The target, a Cyanovirin-N domain-containing protein from Harpellales: MKSFSLLLACSLSSVFAVEYFQVFSLRSCEGETGRLKPYPNGCDNLEGFKSGAFGNSGKIKLYTESGCSGESFEVDLSKITRSCIGTDIDQTYKSVFYTP

The starting binder, an antibody Fv: VH: QITLKESGPTLVKPTQTLTLTCTVSGISRTFYTVNWIRQPPGKALEWLGVIFLGNDLDYNAAFMSRLTITKDNSKNQVVLTMNNMDPVDTATYYCARLIRTRGTYLLDYWGQGTLVTVSS VL: DIQMTQSPSSLSASVGDRVTITCKASQDIGSELAWYQQKPGKAPKLLIYDASTRQTGVPDRFSGSGYGTDFTFTISSLQPEDIATYFCQQGKDDPATFGQGTKLEIK

Folding the sequences together gives this model.
């Protein structure tokens, strides 16, 4: 997350909310890059990504289809020990649901 | 393979608005992050701004009052608009794709660039 | 903004010479540095990333090293086709910033 954008984009009162998700076209947070402001308690549609950095607060579900449909993989972000999700399995996701 | 190409006018008069289009081809998807960068003749590259996948943007603070970057996913185009052009804005304008490789953000594919001259 | 200071601004060397170019970052960027080649009238081309890793298809004579604030780019044996301007770019923070470039000429 870029410090320049944080100073311009959010108030200090939002310290616990993840301002941006980062997604990548390859595993291990490699390849083509994407950044989005997550829709809280909602679904964000993305084109295929295999990994991402989603912060350390709240929960996500990664879905294999758009519209938060299809197979899903849930991550409790408060319990992860590494920032990158999607290192071990070659799985493509197309949407993410964020619960702050 | 992805390719990027800049298009638009090559001559602009002072005070006019420049509009440049970066056309992304060789892919059928919108998963790309495009930067606009310019290079005045004989000078260093200047980063202008970036549009990310999704809906977010960053602009170089020195230019942000005059810049707009938009993305048309149906046409795979990223458009740069720069208001109130001045002769000092004469430069070659590039679009380039951002990737992350081995922990480093870098620009792996660049368009060929288009020289924009601002003069009467 | 992280500033990149590159030296020399130009240099002239013979085919077969070892060429060295340096970049200094205004703050610690770890290994998040890339080197680009820009031939006259062409767009920049990525050569080295992560300070020392060659991009696919880049000849062995190109190498990079460094960590933190001091970085070096080397051409071990200069070839005629290496006439270009070379510059570094930090990949740590937005906005991406570039060294001013080193124009390489062949005697």
């Amino acid at each position: 997350m870029k410090s320049f954008s944080l100073l311009l984009a959010c108030s200090l009162s939002s310290v616990f909310a993840v301002e941006y998700f980062q997604v990548f076209s390859l595993r291990s947070c490699e390849g083509e890059t994407g950044r989005l402001k997550p829709y809280p308690n909602g679904c964000d549609n993305l084109e295929g990504f295999k990994s991402g950095a989603f912060g350390n607060s709240g929960k996500i579900k990664l879905y294999t289809e758009s519209g938060c449909s299809g197979e899903s993989f849930e991550v409790d972000l408060s319990k992860i020990t590494r920032s990158c999700i999607g290192t071990d399995i070659d799985q493509t996701y197309k949407s993410v649901f964020y619960t702050p | 393979q992805i390719t990027l190409k800049e298009s638009g006018p090559t001559l602009v008069k002072p005070t006019q608005t420049l509009t440049l289009t970066c056309t992304v081809s060789g892919i059928s998807r919108t998963f790309y992050t495009v930067n606009w960068i310019r290079q005045p003749p004989g000078k260093a590259l200047e980063w202008l701004g970036v549009i990310f996948l999704g809906n977010d943007l960053d602009y170089n603070a020195a230019f942000m009052s005059r810049l707009t970057i938009t993305k048309d996913n149906s046409k795979n185009q990223v458009v740069l608009t720069m208001n109130n052009m001045d002769p000092v804005d004469t430069a070659t304008y590039y679009c380039a794709r951002l990737i992350r490789t081995r922990g480093t953000y870098l620009l792996d594919y660049w368009g060929q660039g288009t020289l924009v001259t601002v003069s009467s | 903004d992280i500033q990149m200071t590159q030296s020399p601004s130009s240099l002239s060397a013979s085919v077969g010479d070892r060429v060295t170019i340096t970049c200094k970052a205004s703050q610690d960027i770890g290994s998040e540095l890339a080197w680009y080649q820009q031939k006259p009238g062409k767009a920049p081309k990525l050569l080295i990333y992560d300070a020392s890793t060659r991009q696919t298809g880049v000849p062995d004579r190109f190498s990079g090293s460094g960590y933190g604030t001091d970085f070096t780019f080397t051409i071990s044996s200069l070839q005629p086709e290496d006439i270009a301007t070379y510059f570094c770019q930090q990949g740590k923070d937005d906005p991406a910033t570039f060294g001013q470039g080193t124009k390489l000429e062949i005697k």

The site combines target strands, including Gln22 to Phe24 and Thr33 to Leu36, with loops carrying the acidic Glu30, Glu32 and Glu47. Target Arg35 and Lys37 add a positive patch. Binder residues are prefixed H: (heavy) or L: (light), target residues have no prefix, and numbering is sequential along each chain. All structures and outcomes here are computed, not measured.

Problem: H:Tyr105, in CDR-H3, hydrogen-bonds to Gln22 and rests against Thr33. Does H:Y105V leave the target bound more firmly than the starting design does?

Solution: No, far less firmly, the prediction says. No reliable pose emerges, but valine plausibly lacks both the reach and the hydroxyl for those contacts. The start remains the incumbent, the best design so far.

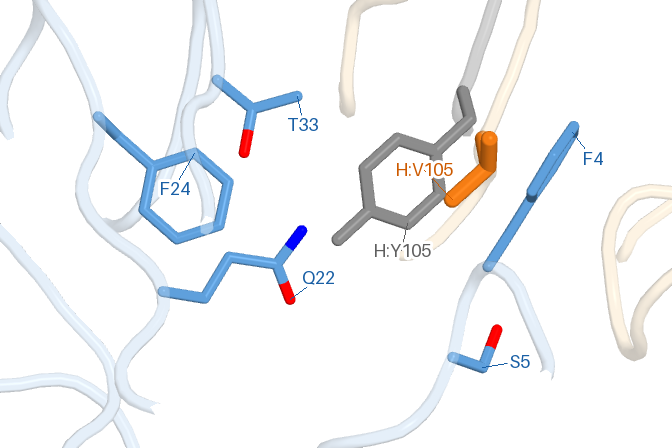
H:Y105V near Gln22, Phe24 and Thr33, with the old side chain gray, the new one orange and target residues blue. Dashes in these pictures mark polar contacts in a single prediction; the discussion ignores those that don't recur across predictions.

Problem: H:Leu53, in CDR-H2, touches Leu46. Is H:L53M a help, a hindrance or neither?

Solution: Neither, as modelled, so the incumbent stays. Methionine keeps Leu46 and also reaches Gly34. In this setting, one hydrophobic side chain seems to serve as well as the other.

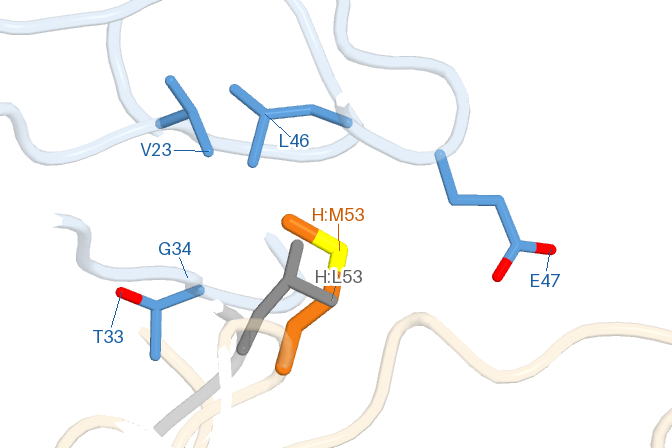
H:L53M near Gly34, Leu46 and Glu47.

Problem: H:Asp56, in CDR-H2, lies against Tyr20 and forms a salt bridge with Arg35. Would H:D56E be a gain or a loss?

Solution: Neither one is predicted, and aspartate stays. The longer glutamate lies along Arg35, Leu36 and Lys37 without the salt bridge. H:Leu98 gains Thr33, while H:Asp58 loses its bridge and H:Tyr105 its contacts. These changes may simply cancel.

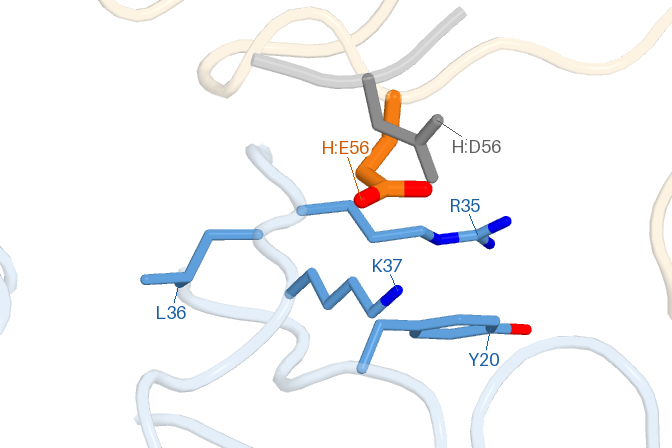
H:D56E with Tyr20, Arg35, Leu36 and Lys37.

Problem: H:Phe31, in CDR-H1, nestles among Val23, Phe24, Ser25, Glu32, Thr33, Glu47, Gly48 and Phe49, and its backbone bonds to Glu47. Were the binder to carry H:F31N, how would it fare?

Solution: Likely worse than the incumbent. The mutant cannot be placed with confidence, but a small polar amide is presumably a poor substitute for a ring that fills so broad a pocket.

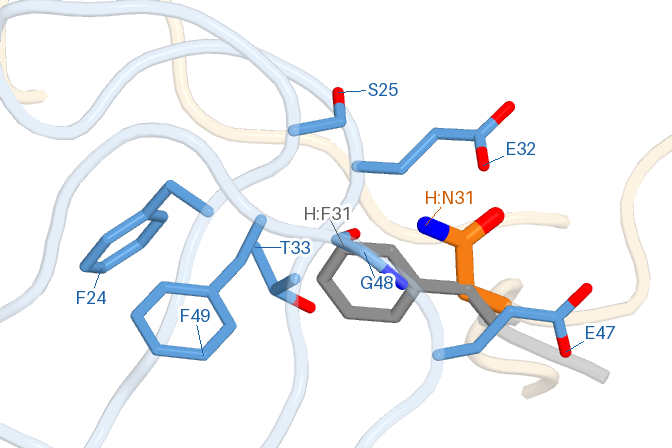
H:F31N among Phe24, Glu32, Glu47 and Phe49.

Problem: L:Pro95, in CDR-L3, makes no lasting contact with the target. Does L:P95L give a firmer hold?

Solution: Yes, a far firmer one by prediction, and this mutant becomes the incumbent. Leucine only grazes Arg35. Elsewhere, H:Leu98 settles onto Thr33, H:Tyr105 trades its hydrogen bond to Gln22 for packing, and H:Thr30 and H:Phe31 lose their backbone bonds to Glu47. Direct contact hardly explains so large an effect; removing a rigid proline may let neighbouring loops sit differently.

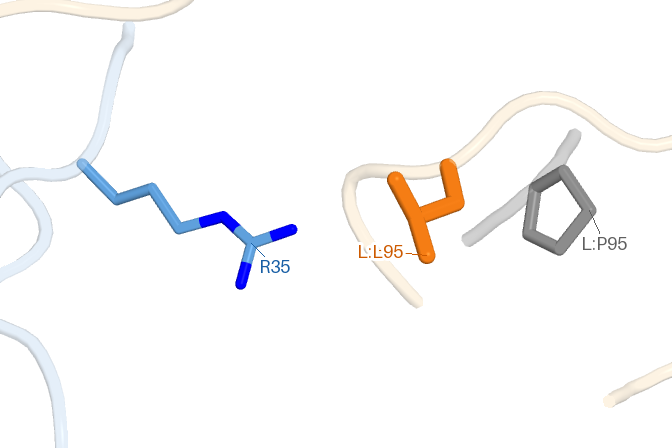
L:P95L near Arg35, with the old binder overlaid on the new pose.

Problem: In the new incumbent, neighbouring L:Asp94 forms a salt bridge with Arg35. What is your verdict on L:D94P: help, hindrance or neither?

Solution: A predicted hindrance. Proline merely brushes Gln22, and H:Tyr105 comes away from Gln22 and Thr33, although the CDR-H1 backbone bonds to Glu47 return. Losing the charge that paired with Arg35 is the likely cost.

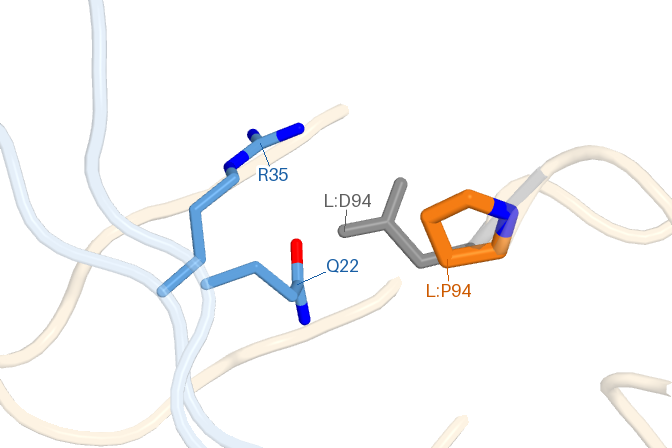
L:D94P with Gln22 and Arg35.

Problem: H:Leu98, in CDR-H3, leans on Thr33. Would H:L98E be a gain or a loss?

Solution: A loss, as computed. Glutamate forms a salt bridge with Arg35, but H:Asp58 loses its own and the pose shifts, moving the hydrogen bond from H:Thr33 off the backbone of target Thr33 and onto that of Arg35. The binder apparently gives up useful packing just to change which acid meets the arginine.

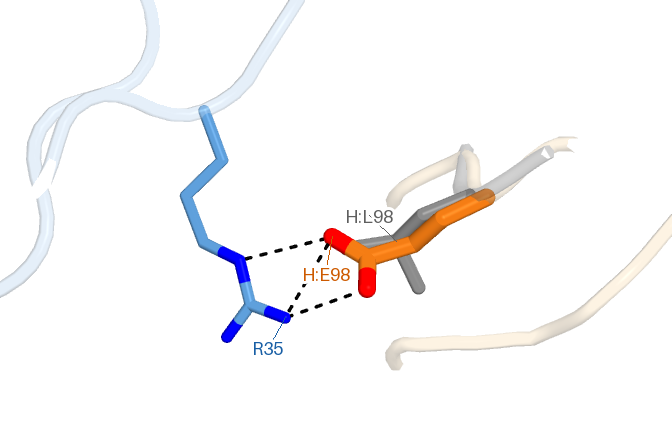
H:L98E near Arg35, with the old binder overlaid on the new pose.

Problem: H:Thr30, in CDR-H1, now only skims Glu47. How would a binder carrying H:T30K fare against the incumbent?

Solution: Likely on par, so threonine stays. Lysine lies against Glu47 without forming a salt bridge. Placing opposite charges close together does not guarantee that they pair.

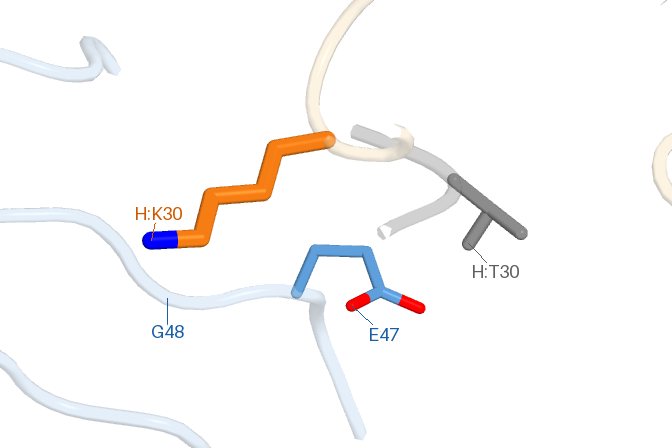
H:T30K beside Glu47 and Gly48.

Problem: Back in CDR-H3, H:Leu98 still rests on Thr33. Does H:L98D leave the target bound more firmly?

Solution: No, less firmly in the model. Aspartate also pairs with Arg35 and shifts the pose, and the bridges from H:Asp58 to Arg35 and H:Arg97 to Glu32 disappear. Two acids of different length behave alike, suggesting that this position is better left nonpolar.

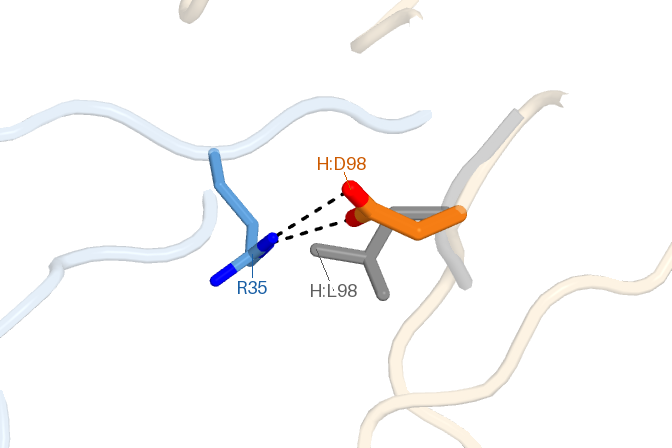
H:L98D near Arg35, with the old binder overlaid on the new pose.

Problem: L:D94Y puts an aromatic ring where L:Asp94 pairs with Arg35. Is that a help, a hindrance or neither?

Solution: A hindrance to predicted binding. Tyrosine hydrogen-bonds to Arg35, as does the backbone of H:Leu57, but H:Tyr105 again leaves Gln22 and Thr33. Taken with the proline mutant, this suggests that the negative charge matters and a neutral hydrogen bond cannot replace it.

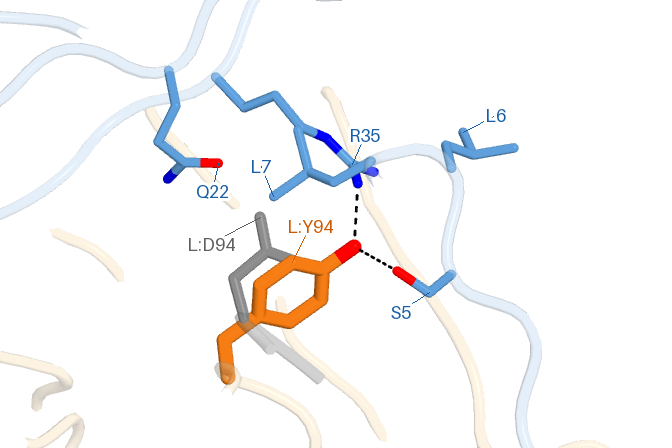
L:D94Y with Leu6, Leu7, Gln22 and Arg35.

Problem: With L:P95L in place, H:Leu53 touches Gly34 and shares a backbone hydrogen bond with Arg35. Would H:L53M be a gain or a loss here?

Solution: A predicted gain, and the new incumbent. Methionine keeps the backbone bond and reaches Glu47. Nearby, H:Asn55 engages Arg35, Leu36 and Lys37, although H:Asp58 loses its salt bridge. The flexible, unbranched side chain may let CDR-H2 lie closer along the target strand. The same mutation was neutral earlier, so its value appears to depend on its surroundings.

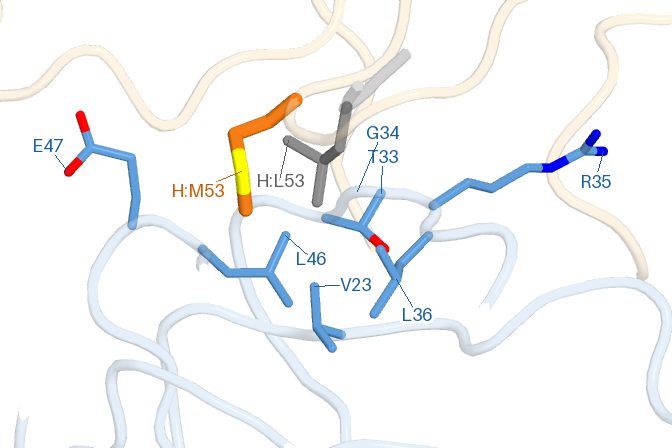
H:L53M with Gly34, Arg35, Leu46 and Glu47.

Problem: H:Asn55, in CDR-H2, now bonds to the backbones of Arg35 and Lys37 and touches Leu36. Were the binder to carry H:N55W, how would it fare?

Solution: Likely worse than the incumbent. Tryptophan finds no stable contact, and H:Met53 loses Arg35 and Glu47, though H:Gly54 picks up a backbone bond to Arg35. The bulky ring probably cannot reproduce asparagine's close polar fit.

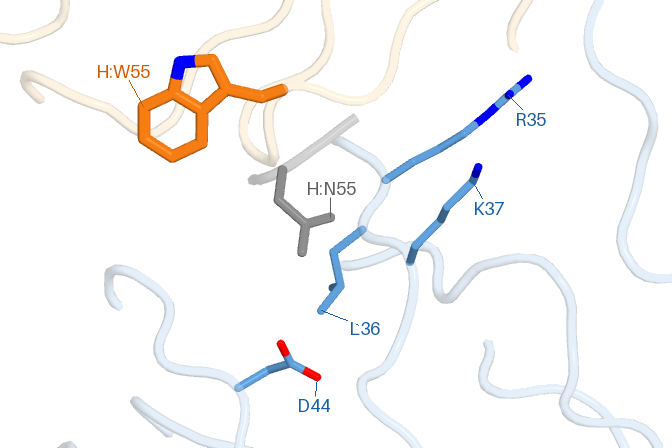
H:N55W with Arg35, Leu36, Lys37 and Asp44.

Problem: Valine is much nearer in size to H:Asn55, which lies along Arg35 to Lys37. Does H:N55V hold the target more firmly?

Solution: No, the expected hold is weaker. Valine also fails to engage, and H:Met53 loses the same contacts. Bulk alone therefore seems not to be the issue: both mutants point to asparagine's hydrogen bonding, or the loop shape it allows.

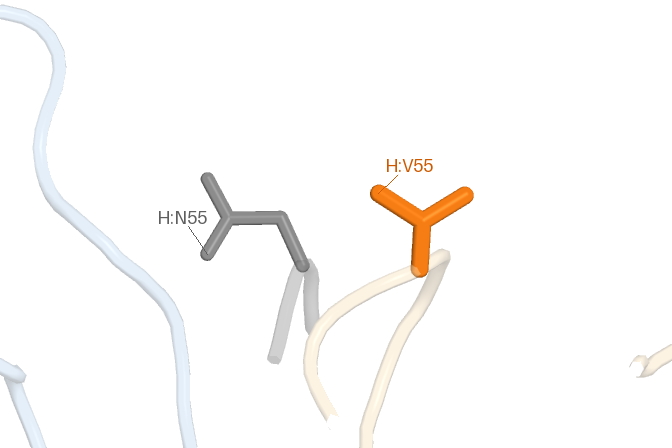
H:N55V with the old binder overlaid on the new pose and no target residue near enough to draw.

Problem: H:Ile27, in CDR-H1, has no consistent contact with the target. What is your verdict on H:I27R?

Solution: Neither help nor hindrance is predicted, and isoleucine stays. Arginine finds no partner either. H:Arg29 gains packing against Glu32 while H:Phe31 loses part of its pocket, with no evident net effect.

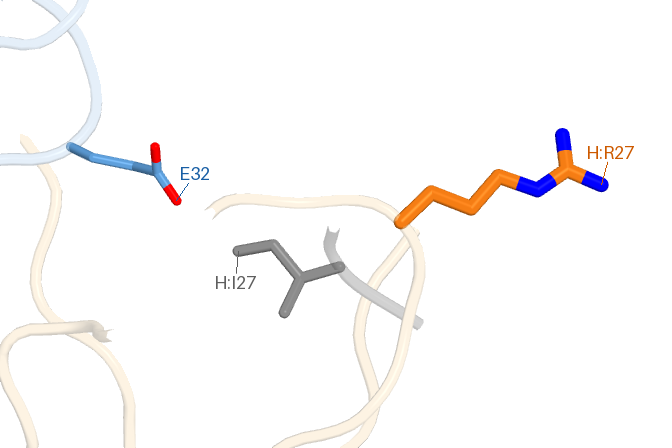
H:I27R with Glu32.

Problem: H:Arg100, in CDR-H3, lies against Phe24 and bonds to the backbones of Cys29 and Gly31. Would H:R100H be a gain or a loss?

Solution: A computed loss. Histidine keeps those contacts, and H:Thr101 adds a hydrogen bond to Glu30, so the local picture does not explain it. The cost may lie in CDR-H2, where H:Met53 and H:Asn55 lose their backbone bonds to Arg35 and H:Asn55 leaves Leu36.

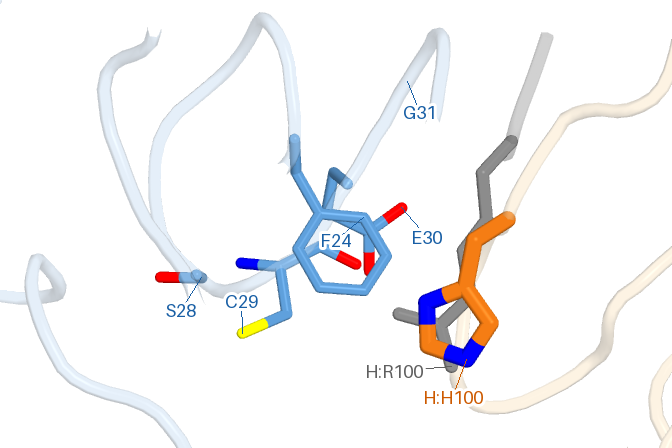
H:R100H with Phe24, Cys29, Glu30 and Gly31.

Problem: H:R100N puts a short amide where H:Arg100 meets Phe24, Cys29 and Gly31. How would this mutant fare?

Solution: Likely far worse than the incumbent. Asparagine keeps Phe24 and Gly31 but misses Cys29, while H:Asn55 loses Leu36 and H:Asp56 its salt bridge to Lys37. Both replacements suggest that arginine's length and charge suit this acidic loop and help seat the rest of the binder.

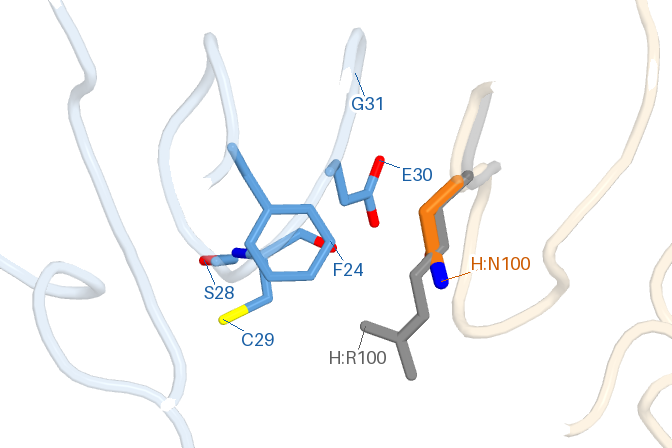
H:R100N with Phe24, Cys29, Glu30 and Gly31.

Problem: H:Asp58, in CDR-H2, makes only glancing contact with Arg35 in the incumbent. Does H:D58E leave the target bound more firmly?

Solution: Yes, more firmly by prediction, and the mutation is kept. Glutamate forms a salt bridge with Arg35, although H:Met53 lets go of Glu47. The extra methylene probably brings the same charge within reach.

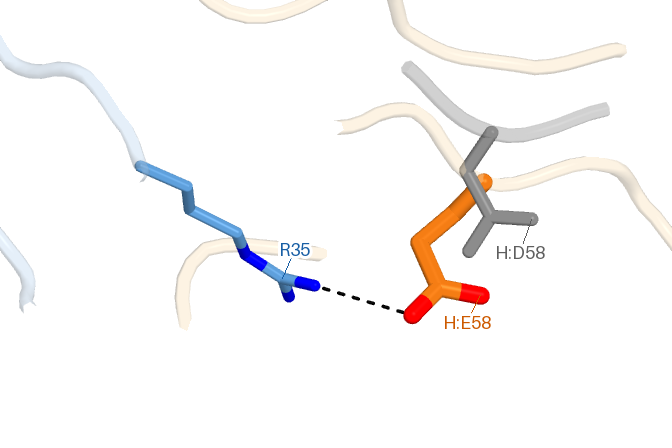
H:D58E beside Arg35.

The best design overall carries L:P95L + H:L53M + H:D58E and is predicted, with a confident interface, to bind far better than the start.

Its sequence: VH: QITLKESGPTLVKPTQTLTLTCTVSGISRTFYTVNWIRQPPGKALEWLGVIFMGNDLEYNAAFMSRLTITKDNSKNQVVLTMNNMDPVDTATYYCARLIRTRGTYLLDYWGQGTLVTVSS VL: DIQMTQSPSSLSASVGDRVTITCKASQDIGSELAWYQQKPGKAPKLLIYDASTRQTGVPDRFSGSGYGTDFTFTISSLQPEDIATYFCQQGKDDLATFGQGTKLEIK

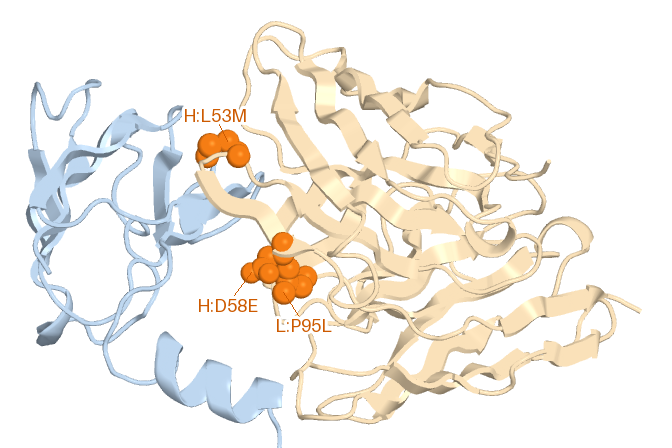
The final complex, with the target pale blue, the binder pale orange and side chains that differ from the start as orange spheres.

So what does this target want? The predictions favor aromatic rings at H:Phe31, in the pocket around Phe24 and Phe49, and at H:Tyr105, across Gln22, Phe24 and Thr33. Along the acidic loop they favor a long, positive H:Arg100, while H:Arg29 and H:Arg97 pair with Glu32. Around Arg35 they favor well-placed acids: L:Asp94, the longer H:Glu58, and H:Asp56, which also pairs with Lys37. A flexible H:Met53 and a compact, polar H:Asn55 suit the neighbouring strand, and leucine is strongly preferred to proline at L:95 despite its minimal contact.

The predictions argue against shrinking the aromatic anchors, shortening H:Arg100, removing the charge of L:Asp94 or making H:Asn55 hydrophobic. They also favor keeping H:Leu98 nonpolar, since an acid there gains a salt bridge but unsettles the interface around it.